Side-chain changes in a minibinder against a Pecentumvirus protein

The target was a DUF1508 domain-containing protein from Pecentumvirus.

Target sequence: MTKTDIILKKGKVNLVHTGGTFEASGYTFEYAGFSLFVSKLNNRWSVSEVSTGRELGPYSVSTRKEAIDRVCRLIVNHKQTVQKAVDKAEKI

Starting binder sequence: MRVTREQAEEVLRLIDEFERLREEAERTGEVSPEFREVVKRLFELIIKILGVPLSERDSPGNDPPWMYAAVMQGYDVLKDNPLFAEVEAEHRRQ

All structures and binding effects described here were computed rather than measured, so even the plausible ones remain predictions.

The first mutant carried K79->E in helix 3 of the binder, and its predicted binding was much weaker than that of the starting design. The lysine had only grazed the target's R73, and the mutant could not be placed reliably on the target. A glutamate near an arginine might have seemed attractive, so the contacts did not explain the loss.

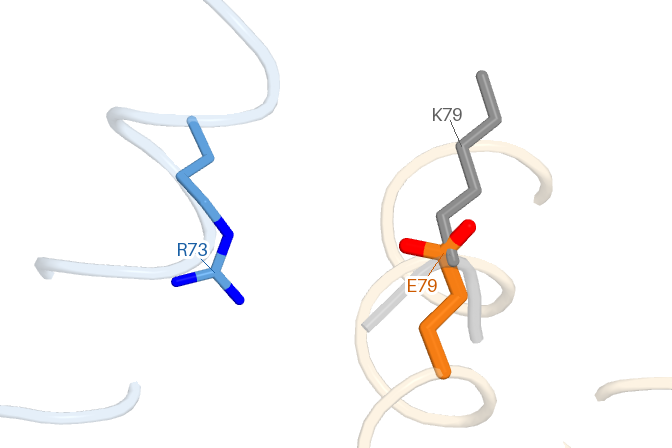
K79->E near target R73, with the old side chain in gray, the new one in orange and the target in blue. These views use one predicted model apiece and draw its polar contacts as dashes; the text follows the consensus of the predictions, so the two can differ.

M72->H, also in helix 3, was predicted to destabilize the complex severely. The methionine had rested against the target's H78, whereas histidine left the binding arrangement uncertain. A rigid, polar ring was probably a poor substitute for a flexible, nonpolar chain.

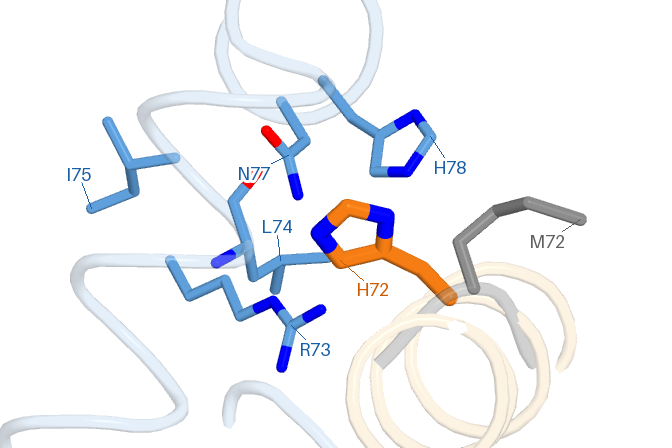
M72->H superimposed on the earlier design's pose, with target R73, L74, N77 and H78.

With K79->G, the design was expected to be a much weaker binder. Glycine removed the side chain that had brushed target R73, and no dependable model of the complex emerged. Since glutamate had fared badly too, the lysine may have mattered through its charge or its support of helix 3.

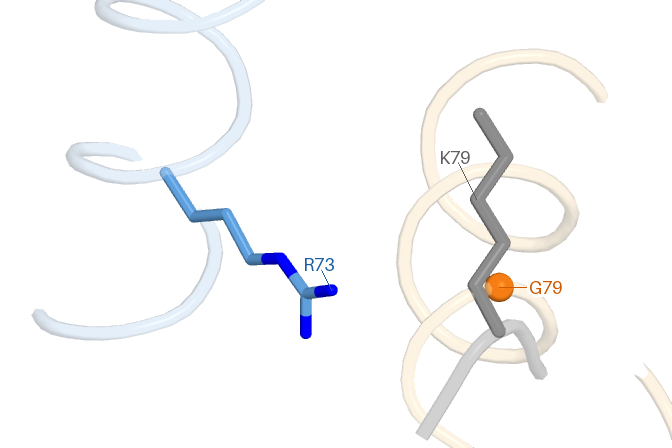
K79->G laid onto the earlier design's pose, beside target R73.

At the next position in helix 3, D80->N made predicted binding far weaker. The aspartate had formed a salt bridge with target R73, and the mutant's position on the target was unresolved. Asparagine has nearly the same shape but is neutral, which suggested that the negative charge was the important feature.

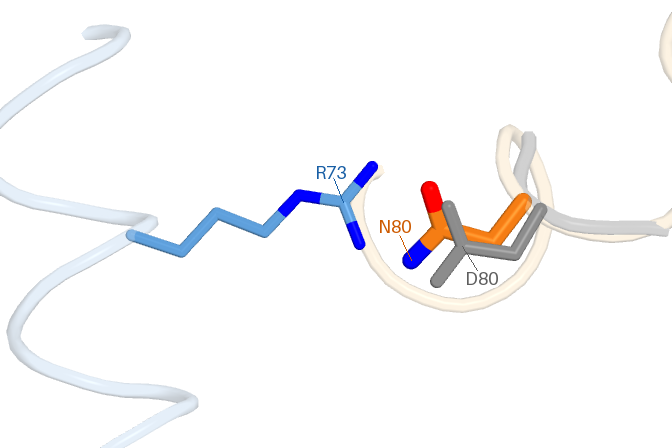
D80->N overlaid on the earlier design's pose, with target R73.

W66->Q, near the start of helix 3, was predicted to destabilize the complex greatly. The tryptophan had lain against target R54, L56, A85 and V86, while glutamine gave no trustworthy bound structure. A smaller, polar side chain presumably could not cover this largely nonpolar patch.

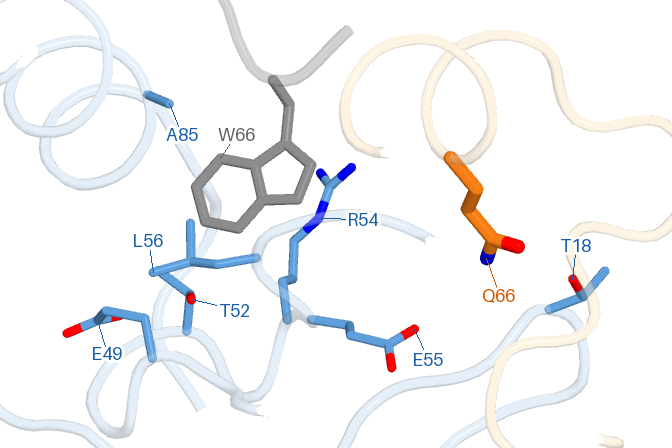
W66->Q superimposed on the earlier design's pose, with target R54, L56 and A85 among the residues shown.

In helix 2, L50->K gave much weaker predicted binding. The leucine had made only marginal contact with target R70, and the mutant had no well-defined placement. Repulsion between lysine and that arginine, or poorer packing within the binder, could have been responsible. The starting design remained the current lead.

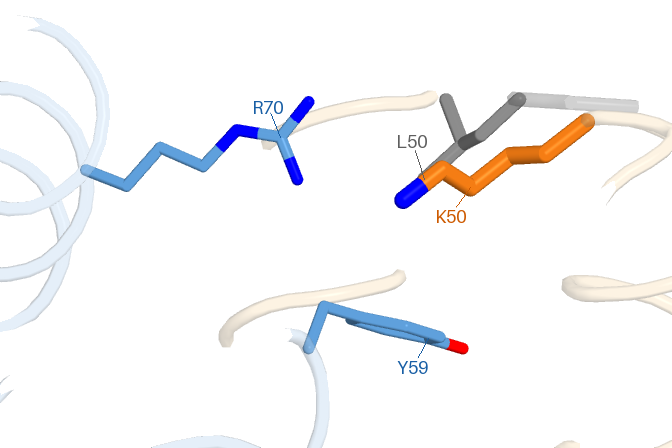
L50->K with target Y59 and R70.

A69->L, in helix 3, was predicted to stabilize the complex. Alanine had packed against target L74, and leucine kept that contact while extending to T81 and V82. The larger nonpolar side chain appeared to fill space that a methyl group had left empty. This mutant became the current lead.

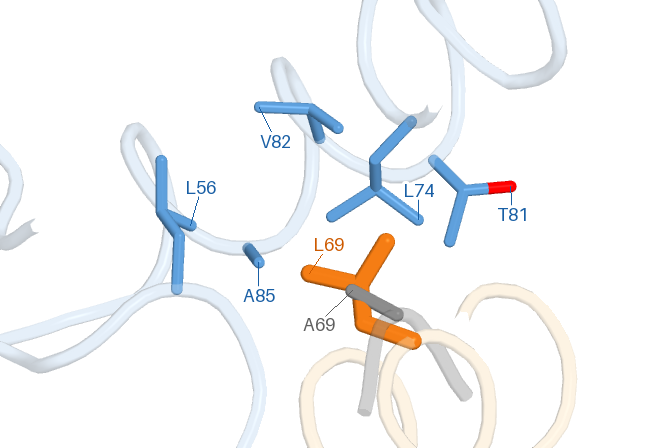
A69->L among target L56, L74, T81, V82 and A85.

Adding F43->K in helix 2 produced what was expected to be a stronger binder. Phenylalanine had leaned on target P58 and Y59, whereas lysine made no lasting contact with the target. Elsewhere, binder Q73 gained packing against target G57, but binder D63 lost a salt bridge to target K88 and binder L69 eased away from target L74 and T81. These changes did not readily account for the improvement. K43 was carried forward with L69.

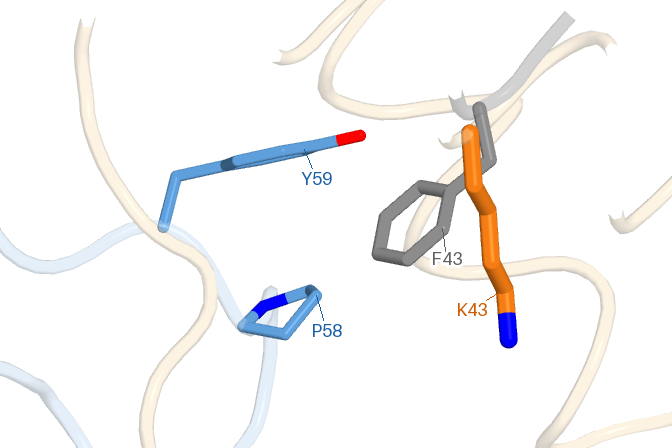
F43->K beside target P58 and Y59.

L54->V, in the loop between helices 2 and 3, left predicted binding about the same. The shorter valine gave up leucine's packing against target P58 and Y59. Meanwhile, binder I47, S55 and L69 gained contact with target Y59, P58 and V82, respectively, perhaps making up the difference. The current lead kept L54.

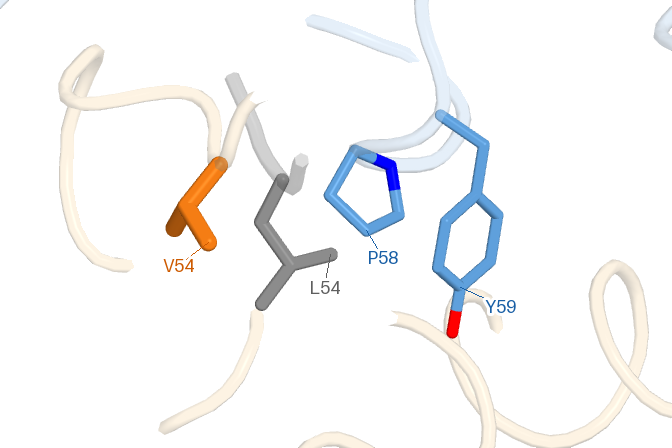
L54->V with target P58 and Y59.

Another loop mutation, E56->P, was predicted neither to stabilize nor to destabilize the complex appreciably. Glutamate had skimmed target T18, and proline only brushed target N42. Binder Q73 gained packing and a hydrogen bond at target R70, while binder L50 lost its contact with target Y59. Position 56 seemed peripheral enough to tolerate the change, which was not retained.

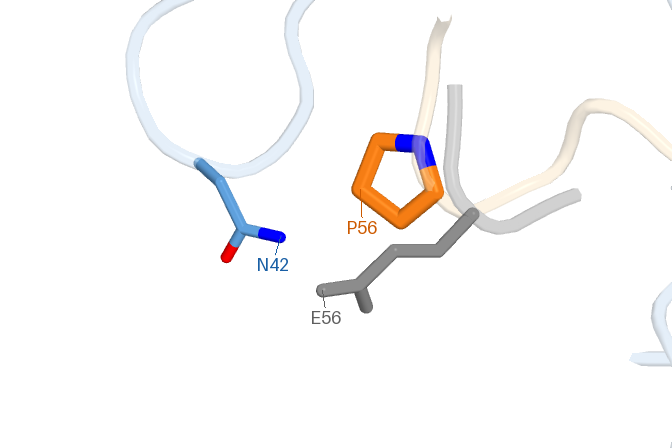
E56->P near target N42.

Back in helix 3, L69->Y made predicted binding much weaker. In the current lead, leucine lightly touched target L56, G57, L74, T81 and V82, while tyrosine pressed directly against L56, G57 and L74. The binder's R57 also shifted, trading contacts with target L15, V16 and S48 for others with S39, L41 and S46. The site probably had room for more than alanine, but could not take a bulky phenol ring without disturbing the interface.

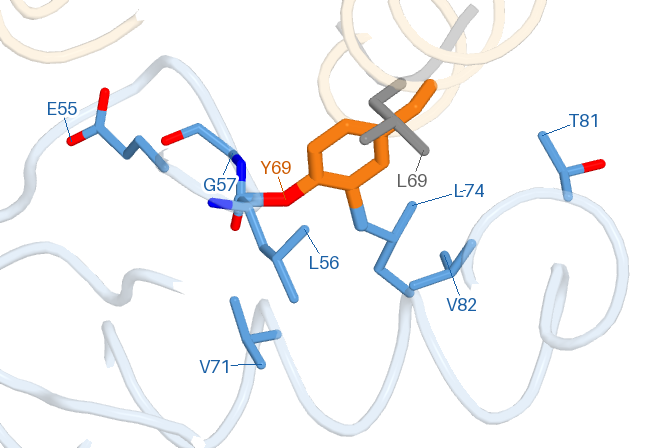
L69->Y with target L56, G57, L74, T81 and V82.

The M72->S mutant was expected to be a far weaker binder than the current lead. Methionine had spanned target H78 and T81, but serine reached only H78. Binder R57 also lost its hydrogen bond to the backbone of target V16, and extra packing by binder I47 and L69 did not compensate. Serine was likely too short and polar for this site.

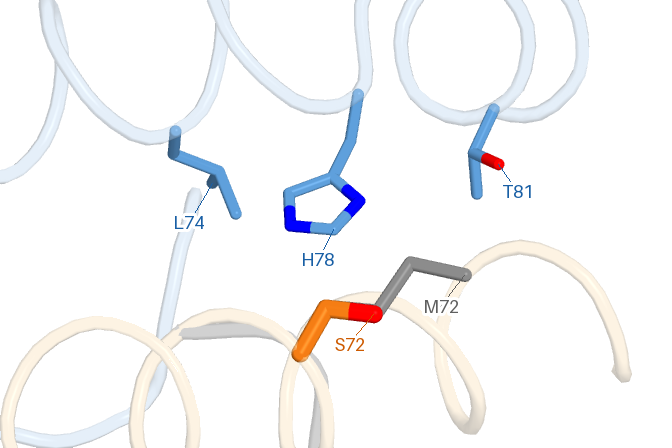
M72->S beside target L74, H78 and T81.

W66->E was predicted to destabilize the complex. Tryptophan's broad contact with target R54, L56, A85, V86 and A89 gave way to a salt bridge with R54, while binder D63 lost its own bridge to that arginine. In effect, one ion pair replaced another and the aromatic packing disappeared. Together with the glutamine mutant, this pointed to a need for a large nonpolar surface at position 66.

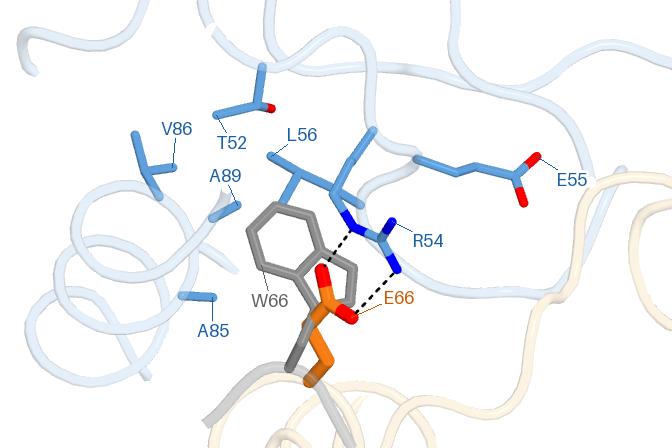
W66->E with target R54, L56, A85, V86 and A89.

Predicted binding was much weaker with M72->R. Arginine still lay against target H78 but lacked methionine's contact with T81. Among other shifts, binder R57 lost its hydrogen bonds to target S48 and the V16 backbone. Histidine, serine and arginine differ widely in size, yet all are more polar than methionine, so position 72 seemed to need nonpolar character as well as reach.

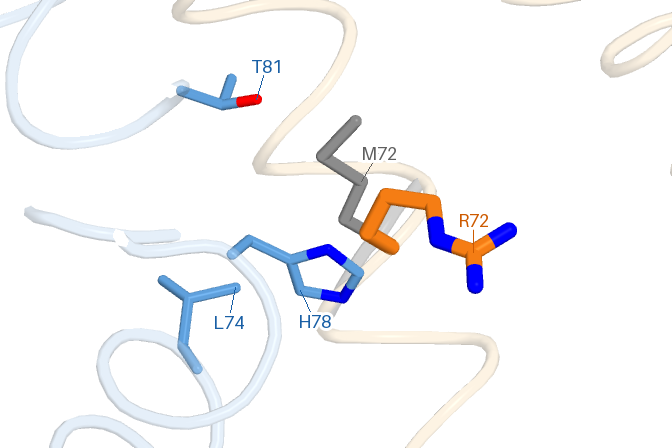
M72->R near target L74, H78 and T81.

I47->A, in helix 2, was predicted to stabilize the complex greatly. Isoleucine had made only glancing contact with target Y59, whereas the smaller alanine packed against it. Binder K43 now reached target P58, binder P53 formed a main-chain hydrogen bond with target S60, and binder E26 gained a salt bridge to target K84, although binder M72 lost contact with target T81. Trimming the branched side chain may have let the two proteins settle closer together, and alanine also suits a helix. This mutant, carrying K43, A47 and L69, became the current lead.

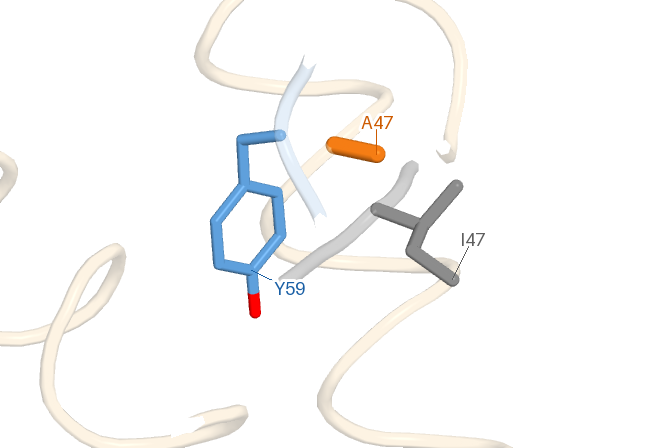
I47->A beside target Y59.

With Q73->E in helix 3, predicted binding was essentially unchanged. Glutamate preserved the packing against target G57, Y59, R70 and L74 but lost the hydrogen bond to the L56 backbone, consistent with a carboxylate lacking the amide's donor group. The shared shape seemed to matter more than that bond. Q73 stayed in the current lead.

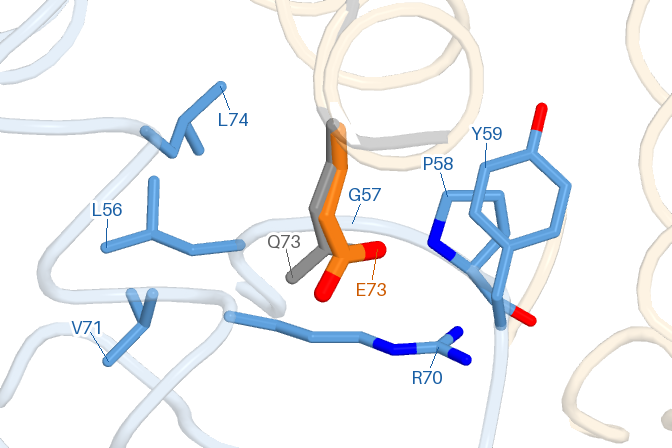
Q73->E among target L56, G57, Y59, R70 and L74.

The K43->M mutant was expected to bind about as well as the current lead. Both side chains rested on target P58. In the binder loop, S59 and P60 gained contacts with target E55 and R54, while E56 and D58 lost theirs with target N42 and P58. Lysine's charge appeared dispensable, but methionine offered no advantage and was not carried forward.

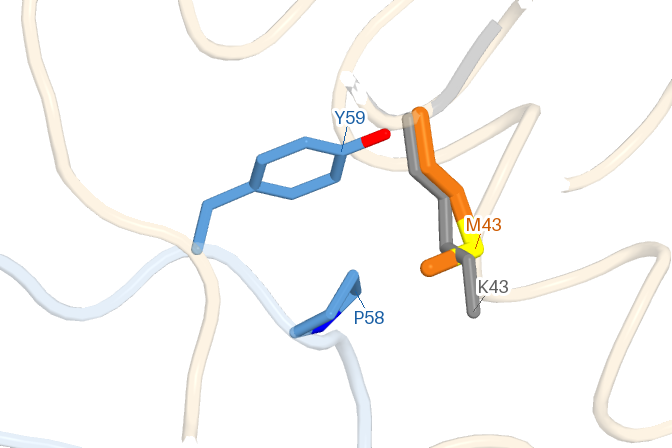
K43->M with target P58 and Y59.

K43->V had little effect on the predicted stability of the complex. Valine touched target Y59 as well as P58, though binder L50 lost its packing against Y59 and the loop contacts again shifted. Because lysine, methionine and valine performed alike, the earlier gain at this position may have come from removing the phenylalanine ring. The current lead kept K43.

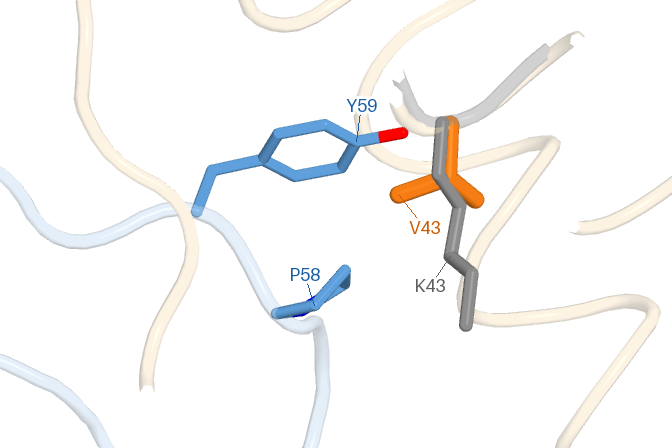
K43->V beside target P58 and Y59.

A70->F, in helix 3, gave weaker predicted binding. Alanine had packed against target P58 while its backbone hydrogen-bonded to Y59. Phenylalanine kept both interactions and spread onto target E55, L56 and G57. However, binder P53 lost its main-chain hydrogen bond with target S60, and binder D58 came away from target P58. The ring may have acted as a wedge, adding local contact at the expense of the loop's fit.

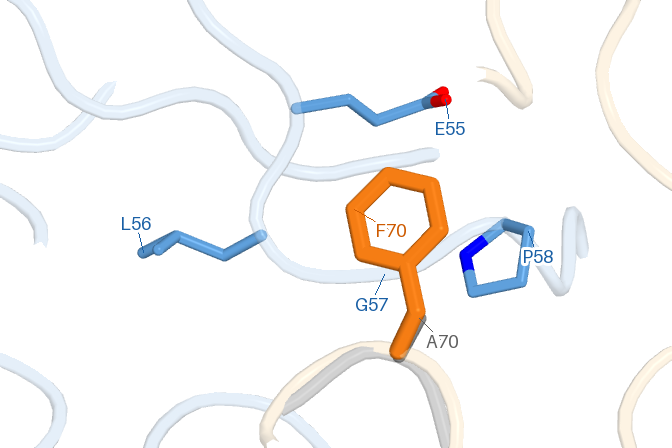
A70->F with target E55, L56, G57 and P58.

The best design overall combined A69->L, F43->K and I47->A. It was expected to be a much stronger binder than the starting design, and its interface was modelled with confidence.

Final binder sequence: MRVTREQAEEVLRLIDEFERLREEAERTGEVSPEFREVVKRLKELIAKILGVPLSERDSPGNDPPWMYLAVMQGYDVLKDNPLFAEVEAEHRRQ

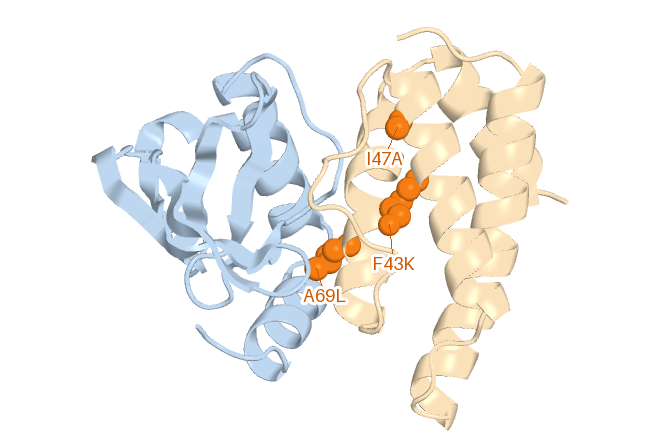
The whole final complex, with the target in pale blue, the binder in pale orange and the side chains that differ from the start as orange spheres.

Taken together, the predictions favored a binder whose helix 3 presented well-sized nonpolar side chains. These were tryptophan at 66 over target R54, L56 and A85, leucine at 69 against target L74, T81 and V82, and methionine at 72 beside target H78. Further along that helix, they favored a negative charge at 80 to pair with target R73, and keeping lysine at 79 despite its slight contact. Against target P58 and Y59, small side chains did best at binder positions 47 and 70, with alanine preferred at both.

The binder loop completed the modelled interface. P53 and S55 made main-chain hydrogen bonds with target S60 and P58, and R57 packed against target L15 and F22 while bonding to S48 and E55, although none of these binder residues was mutated. Binder positions 54, 56 and 73 tolerated the substitutions tried, and position 43 accepted lysine, methionine or valine. The predictions argued against polar replacements at 66 and 72, lysine at 50, loss of the original charges at 79 and 80, and aromatic rings at 43, 69 and 70, even where a ring made closer contact with the target.